Scientist: How does a binder hold a surface where aromatic rings lie among acidic and basic side chains? That is the problem posed by this site on ribosomal-protein-alanine acetyltransferase from Candidatus Avacidaminococcus intestinavium.

The target sequence is MGKTAKEGIATRELSASDLKVVQAIGQESFHDSWAVESWLAELNSSITKYIVLEQEGIIKGFAGFWLIAGEAQVTRVAVAKDERGKGLGKMLTEALVAAAWKEGAEAVTLEVRKSNLTAQTVYAKTGFTVSGVRPNYYEDNREDAIIMWLYR

The starting nanobody, numbered sequentially rather than by an antibody scheme, is DVQLVESGGGLVQPGGSLRLSCAASGRTSSIKLMGWFRQAPGKAREFVVAITWSGGTLDAVSLEGRFTISRDNAKNTVYLQINSLRPEDTAVYYCASRSSNLLLYLVLTGGYSYWGQGTLVTVSS

A model of the two together, with the target as the first chain:
């Protein structure tokens, strides 16, 4: 079931057939590319949910969460590098939150780099609020993480 | 730069109970999930249970709910309660922490950033 505010934009469940494209997008955004074994475990679990955002049938981003104890903990939100700055991040985040509510989550939480003001702004516009900071959180540069929550 | 120290291992008779502790120090603000693993003599290390920093838990299905994880955030400590101990539970028990994304394959197979030195549990008469 697709949700669209712009022409040809829809979201749907991420499936194993999407992995080549999803891995490519992930490699553009993150240092750690998830191996096929990791993706298959994520896709075959009852506690996880992953979606893709398509525009005219072309995957432009993906996102997912772990749902444990009524809390959806976002694992990743990624938009293809050449598609950023077009509002797709907000649409993908909104779809992810809707999927969390559909799965029974009472809250959604995420971590985002202190330096990533663009993502923080997207999450704030989606209704997330800052709840705290985890000092020296990220392994690569010891950057602080901003902790954000959205309650149902 | 997280240090993990397990304690509470020892000799216990079958049917007994034991509570293991894992105290975390150093860059504890980076910890997203802590888990317990065990390795019996001659066997591969296996996942026991994990807890996220917000309190959600994941258990190994094969252990029949005899293993319960809990945490005390004020002390940066997680606990493993082991009940109805059996001889096959004899193993070195390891605490581990993961500070990166919650990736299920790695959580279950031991892709953790930091590990304790282990504490031995022996179940014998």
């Amino acid at each position: 079931m697709g949700k669209t505010a712009k022409e040809g934009i829809a979201t749907r469940e991420l499936s194993a057939s999407d992995l080549k494209v999803v891995q490519a997008i992930g490699q553009e955004s993150f240092h750690d590319s998830w191996a096929v074994e990791s993706w298959l475990a994520e896709l075959n679990s009852s506690i996880t949910k992953y979606i893709v955002l398509e525009q005219e049938g072309i995957i432009k981003g993906f996102a997912g969460f772990w749902l444990i104890a009524g809390e959806a903990q976002v694992t990743r939100v990624a938009v293809a590098k050449d598609e950023r700055g077009k509002g797709l991040g907000k649409m993908l985040t909104e779809a992810l939150v809707a999927a969390a509510w559909k799965e029974g989550a009472e809250a959604v939480t995420l971590e985002v780099r202190k330096s990533n003001l663009t993502a923080q702004t997207v999450y704030a516009k989606t209704g997330f609020t800052v709840s705290g900071v985890r000092p020296n959180y990220y392994e690569d540069n010891r950057e602080d993480a901003i902790i954000m929550w959205l309650y149902r | 730069d997280v240090q993990l120290v397990e304690s509470g291992g020892g000799l216990v008779q079958p049917g007994g109970s034991l509570r293991l502790s894992c105290a975390a120090s150093g860059r504890t603000s980076s910890i997203k999930l802590m888990g317990w693993f065990r390795q019996a003599p001659g066997k591969a290390r296996e996942f026991v249970v994990a807890i996220t920093w917000s309190g959600g838990t994941l258990d190994a299905v094969s252990l029949e709910g005899r293993f319960t994880i809990s945490r005390d955030n004020a002390k940066n400590t997680v606990y493993l309660q082991i009940n109805s101990l059996r001889p096959e539970d004899t193993a070195v028990y390891y605490c581990a922490s993961r500070s990166s994304n919650l990736l299920l394959y790695l959580v279950l197979t031991g892709g953790y950033s930091y590990w304790g030195q282990g504490t031995l549990v022996t179940v014998s008469s």

Colleague: Every structure and effect we discuss comes from computation, not measurement. Initially, the binder's CDR1 loop lies along target residues Arg134 to Glu139, and CDR2 meets the strand carrying Glu71 and Gln73. CDR3 reaches the target's Trp66 and the helix around Glu42. Each round is compared with the parent sequence, the best design so far.

Scientist: Is predicted binding worse or better with L103W, in CDR3?

Colleague: Worse. The binder's Leu103 rests against the target's Trp34, Ser38 and Glu42, while tryptophan keeps only the first two. The larger ring may sit awkwardly in this pose, despite new contacts elsewhere.

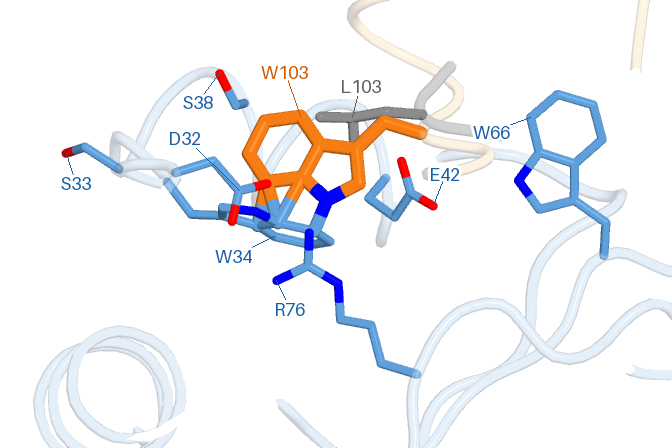
L103W near target Trp34, Ser38 and Glu42, with the old side chain gray, the new one orange and target residues blue. Dashes in these pictures mark polar contacts in a single prediction; the discussion ignores those that don't recur across predictions.

Scientist: Describe the change in predicted affinity from L103F.

Colleague: It falls. Phenylalanine retains the target's Trp34 and Glu42 but trades Ser38 for Arg76, and the binder's Tyr105 leaves target Glu37. Keeping Glu42 is apparently not enough, and we stay with the starting sequence.

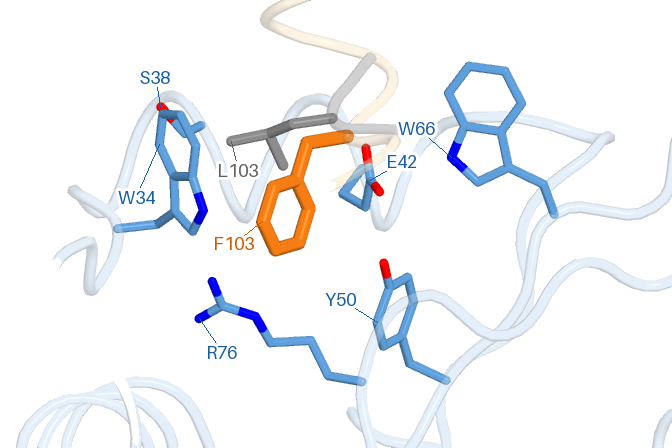
L103F with target Trp34, Ser38, Glu42 and Arg76.

Scientist: Would S30D, in CDR1, be a step backward?

Colleague: Yes, predicted binding worsens greatly. The binder's Ser30 lies against target Tyr137, but with aspartate the complex cannot be placed reliably. A negative charge near target Glu139 could be unwelcome, though that is conjecture without a dependable structure.

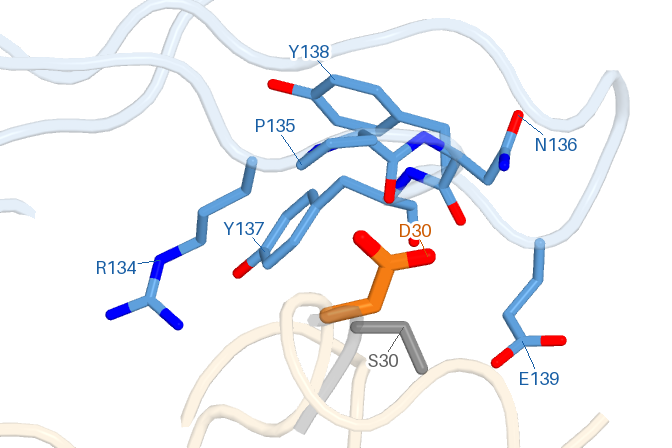
S30D laid onto the parent's pose, beside target Tyr137 and Glu139.

Scientist: Would S29D, next door, tighten or loosen the modelled grip?

Colleague: Loosen it. The binder's Ser29 hydrogen-bonds to the backbone of target Pro135. Aspartate still touches the proline but loses that bond, probably because a carboxylate has no hydrogen to donate. Salt bridges from binder Asp1 to target Arg142 and binder Arg27 to target Glu139 also disappear.

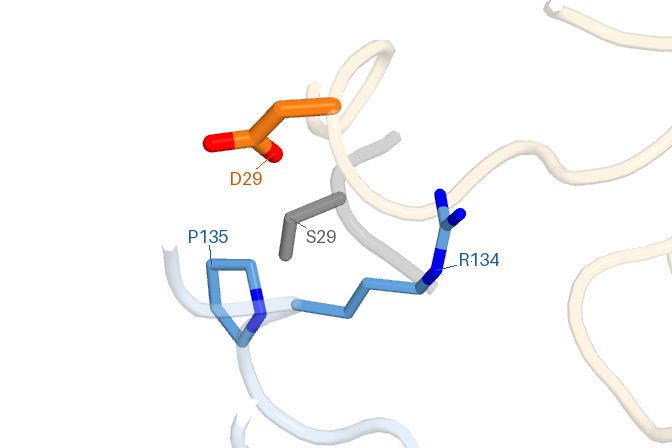
S29D beside target Arg134 and Pro135.

Scientist: Do R27Q in CDR1 and S100Y in CDR3 together render the binder less effective?

Colleague: Yes, less effective in the prediction. The binder's Arg27 forms that salt bridge and bonds to the backbone of target Asn136 and Tyr137, whereas glutamine merely grazes Asn136. Position 100 goes from slight contact to nestling among target His31, Asp32 and Tyr137 to Glu139, with a hydrogen bond to Asp32. Losing the arginine may outweigh that, but the effects cannot be separated.

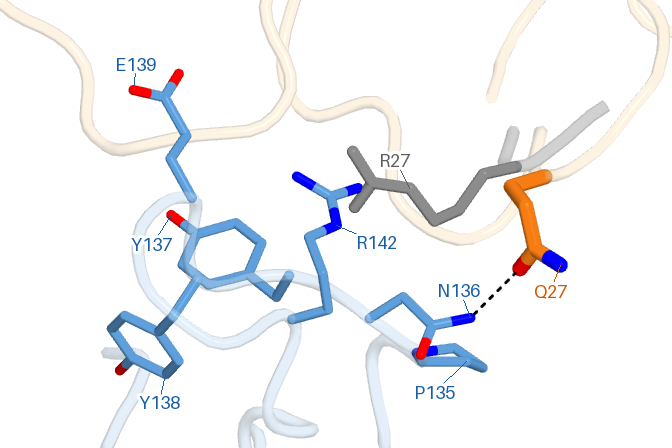
R27Q with target Asn136, Tyr137, Glu139 and Arg142.

Scientist: Is binding expected to be worse or better with S30M plus N101H?

Colleague: Worse. Methionine gives up the serine's contact with target Tyr137. In CDR3, histidine only brushes target Asp32, Thr75 and Arg76, much as asparagine does, and the binder's Asp1 loses its salt bridge. Either mutation could be responsible.

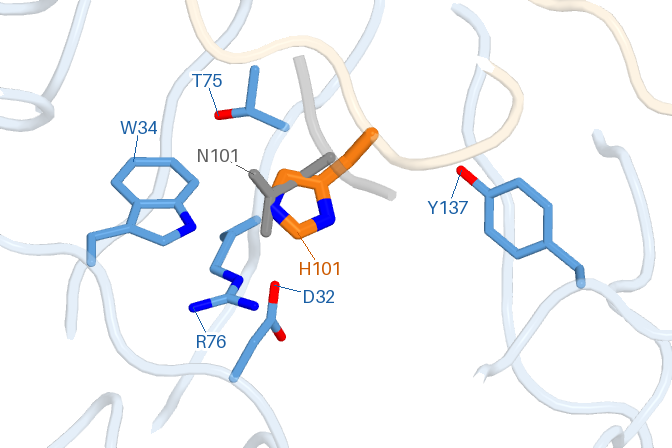
N101H near target Asp32, Thr75, Arg76 and Tyr137.

Scientist: What happens to predicted affinity with V107F, in CDR3?

Colleague: It falls. Both side chains lean on target Trp66, but with phenylalanine the binder's Leu102 loses its packing there. The added ring may crowd out a useful neighbour.

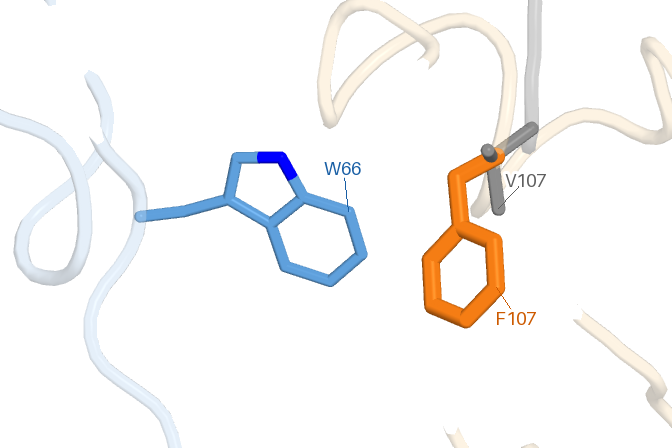
V107F beside target Trp66.

Scientist: Would S54P in CDR2, with S113L in CDR3, be a step backward?

Colleague: No, a predicted step forward, and this becomes the parent sequence. The binder's Ser54 hydrogen-bonds to target Glu71 and Gln73, while proline instead sits against Gln73 and Trp149. Its nonpolar ring plausibly suits the tryptophan and stiffens the loop. Leu113 reaches target Glu139, where serine has no lasting contact. This round cannot divide the credit.

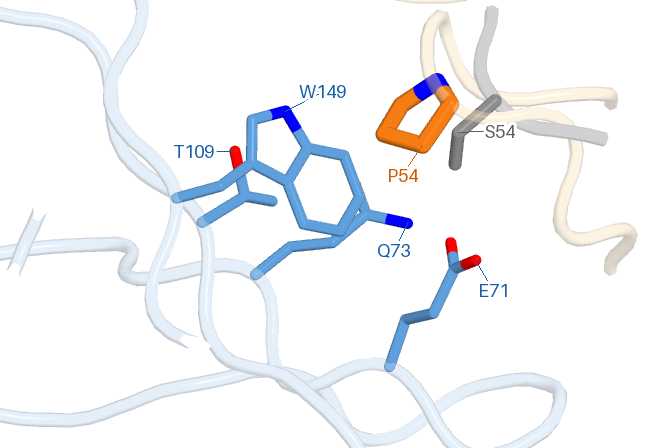
S54P with target Glu71, Gln73, Thr109 and Trp149.

Scientist: On this parent, would S29D tighten or loosen the grip?

Colleague: Loosen it again, the prediction says. The binder's main chain still bonds to target Arg134, but the hydrogen bond to the backbone of target Pro135 goes. The same loss in both backgrounds suggests that the serine hydroxyl matters.

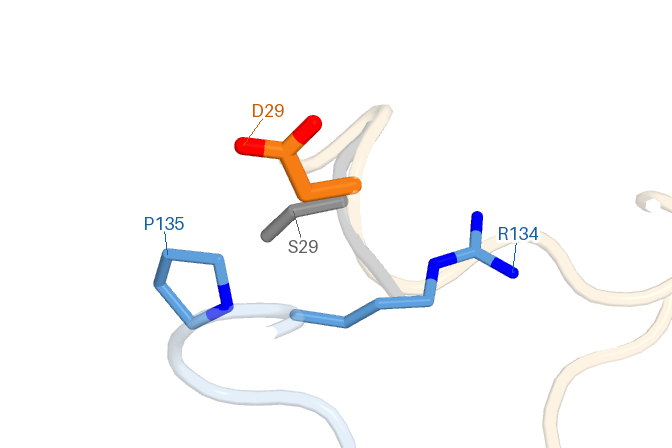
S29D next to target Arg134 and Pro135.

Scientist: Does L106I, in CDR3, make the modelled binder less effective?

Colleague: Yes, less effective. Leucine only skims target Ser38, and isoleucine has no consistent partner. Other binder residues even gain contacts, so the interface offers little explanation.

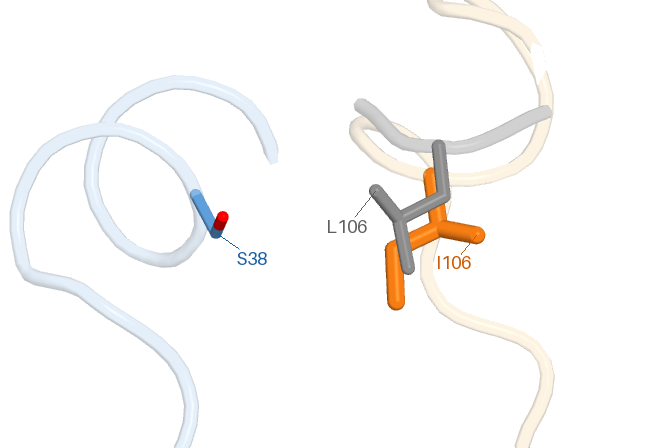
L106I near target Ser38.

Scientist: Is predicted binding worse or better with G56V, in CDR2?

Colleague: Much worse. The binder's Gly56 hardly reaches target Ile68. Valine presses against Ile68 and Ala69, but binder Leu58 loses Ile68, and binder Ser29 stops packing against target Pro135. The loop may need glycine's small size or its backbone freedom.

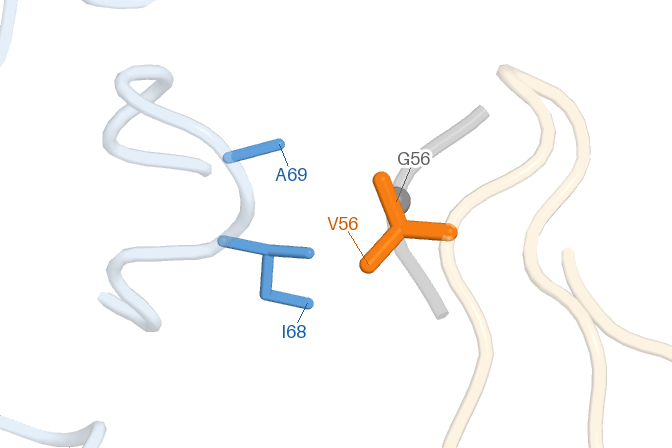
G56V beside target Ile68 and Ala69.

Scientist: Describe the change in predicted affinity from T28E and L33I, both in CDR1.

Colleague: It holds roughly steady, so the parent stays. Before and after, binder position 28 only brushes target Arg134, and position 33 target Trp66. The glutamate forms no salt bridge, and both positions seem peripheral.

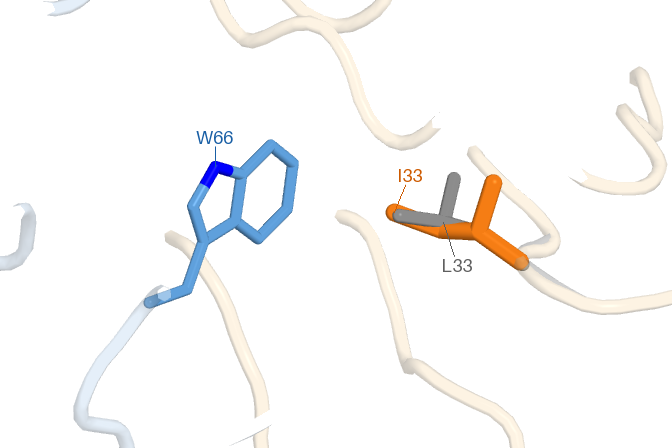
L33I near target Trp66.

Scientist: Would Y114K, in CDR3, set the binder back?

Colleague: Yes, predicted binding worsens sharply. The binder's Tyr114 hydrogen-bonds to target Glu139. Lysine, despite its complementary charge, finds no stable contact, and binder Ser99 stops packing against that glutamate. The rigid ring probably positions a bonding group in a way the flexible chain does not.

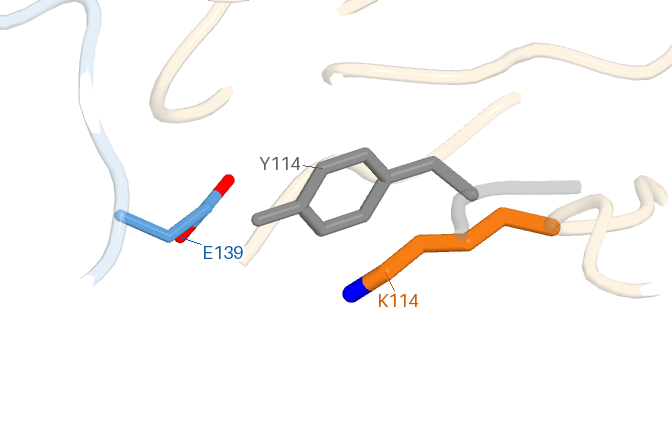
Y114K near target Glu139.

Scientist: Would T52Y, in CDR2, tighten or loosen the computed grip?

Colleague: Loosen it. The binder's Thr52 touches and hydrogen-bonds to target Gln73, while tyrosine meets Ile68 instead. Binder Pro54 also loses Gln73, and binder Leu58 loses target Trp66. A small polar side chain seems to fit this strand surface better.

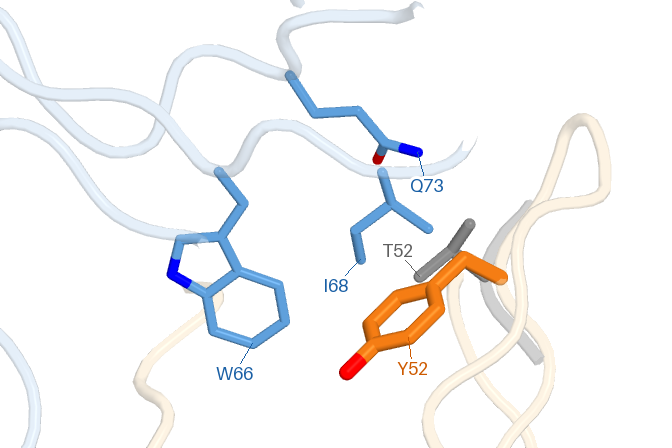
T52Y with target Trp66, Ile68 and Gln73.

Scientist: Does L103W render the current parent less effective?

Colleague: No, it is predicted to be more effective, and it is carried forward. Here the binder's Leu103 touches only target Trp34, whereas tryptophan spans Trp34, Ser38, Trp39, Glu42 and Arg76. Binder Leu102 also gains a backbone hydrogen bond to Arg76. This reverses the first round, and the two parents differ only at positions 54 and 113. Those changes may let the broad ring settle differently.

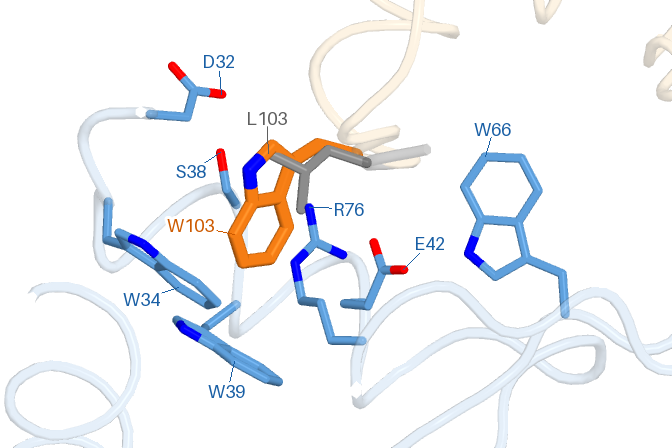
L103W among target Trp34, Ser38, Trp39, Glu42 and Arg76.

Scientist: Is binding worse or better with L113S, which restores the original serine?

Colleague: Better in the prediction, giving a new parent sequence. The leucine's contact with target Glu139 vanishes, as does the salt bridge from binder Lys32 to target Glu111. Meanwhile binder Lys32, Thr52 and Trp53 gain target Tyr137, Trp66 and Ile147, respectively. Leucine may be a poor neighbour for a carboxylate. This hints that proline drives the earlier paired gain, although the background now includes Trp103.

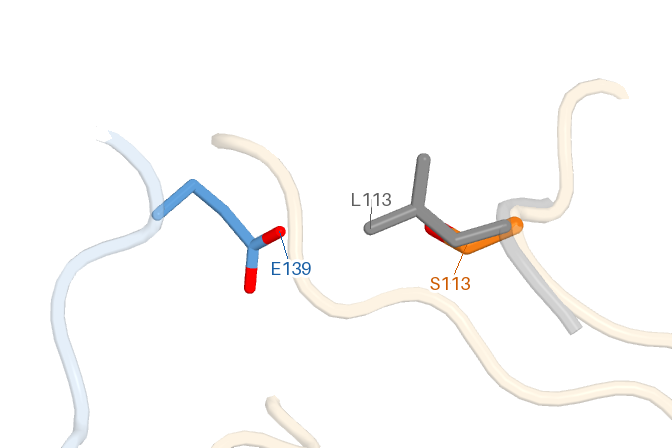
L113S near target Glu139.

Scientist: How does predicted affinity change with S30I and W103Q?

Colleague: It falls. Isoleucine preserves the contact with target Tyr137. Glutamine touches target Trp34 and hydrogen-bonds to Ser38, but abandons the tryptophan's packing against Asp32, Trp39, Glu42 and Arg76. That lost coverage is a plausible cause, though neither mutation is tested alone.

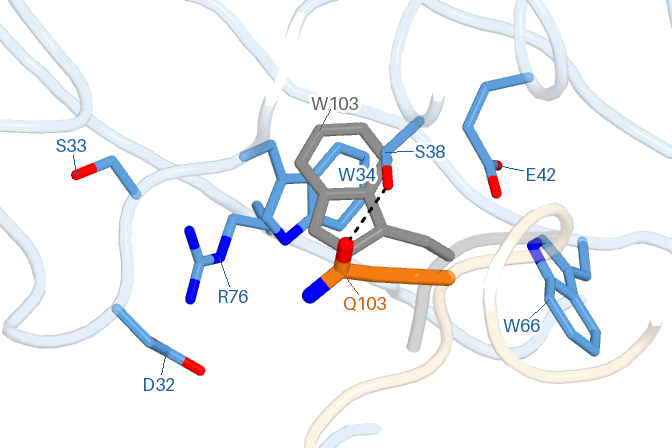
W103Q with target Asp32, Trp34, Ser38, Glu42 and Arg76.

Scientist: Would L102A, in CDR3, be a step backward?

Colleague: Yes, modelled binding worsens. Like leucine, alanine touches target Trp66 and bonds through its backbone to target Arg76. However, binder Leu104 loses Trp66, and binder Trp103 loses target Asp32. The longer side chain may brace its neighbours.

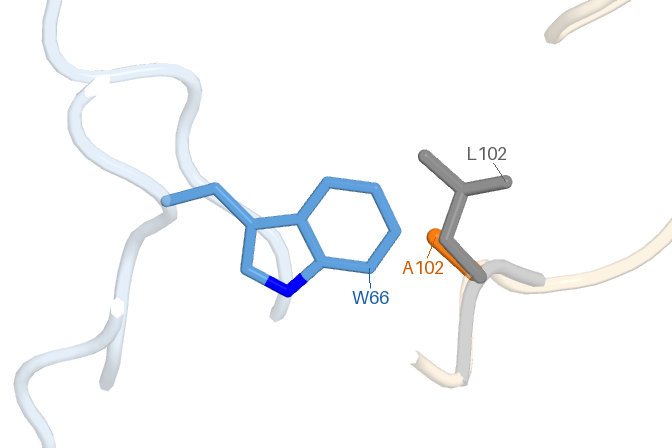
L102A beside target Trp66.

Scientist: Which design comes out best overall?

Colleague: The one carrying S54P and L103W, with Ser113 restored. It is predicted to bind far better than the start, with a confidently modelled interface.

Its sequence is DVQLVESGGGLVQPGGSLRLSCAASGRTSSIKLMGWFRQAPGKAREFVVAITWPGGTLDAVSLEGRFTISRDNAKNTVYLQINSLRPEDTAVYYCASRSSNLWLYLVLTGGYSYWGQGTLVTVSS

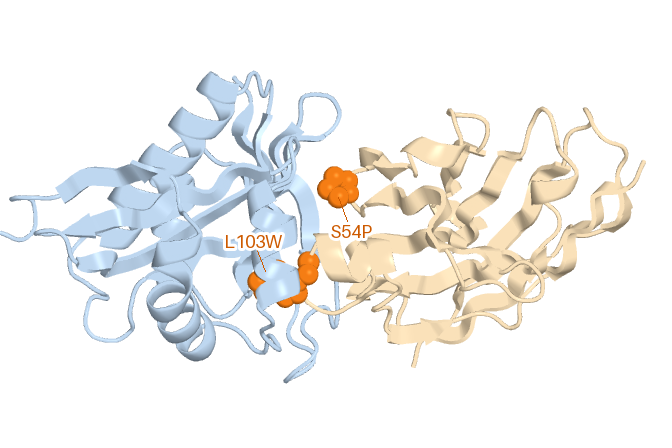
The whole final complex, with the target pale blue, the binder pale orange and side chains that differ from the start as orange spheres.

Scientist: So what does this target want from a binder?

Colleague: Along the target loop from Pro135 to Glu139, the predictions favor well-placed polar groups: the binder's Ser29 and Tyr114, and probably Arg27. Against the target's strands they favor a compact CDR2, with Thr52 bonding to Gln73, Pro54 against Trp149, and glycine at 56. In CDR3 they favor Leu102 on target Trp66, where Leu104 also rests, and a broad tryptophan at 103 between the target's helix and Arg76. That tryptophan helps only in the designs containing Pro54.

They disfavor aspartate at binder positions 29 and 30, the bulkier replacements at 52, 56 and 107, isoleucine at 106, leucine at 113 and lysine at 114. A new contact or a complementary charge seems to count for little when it disturbs contacts the binder already makes.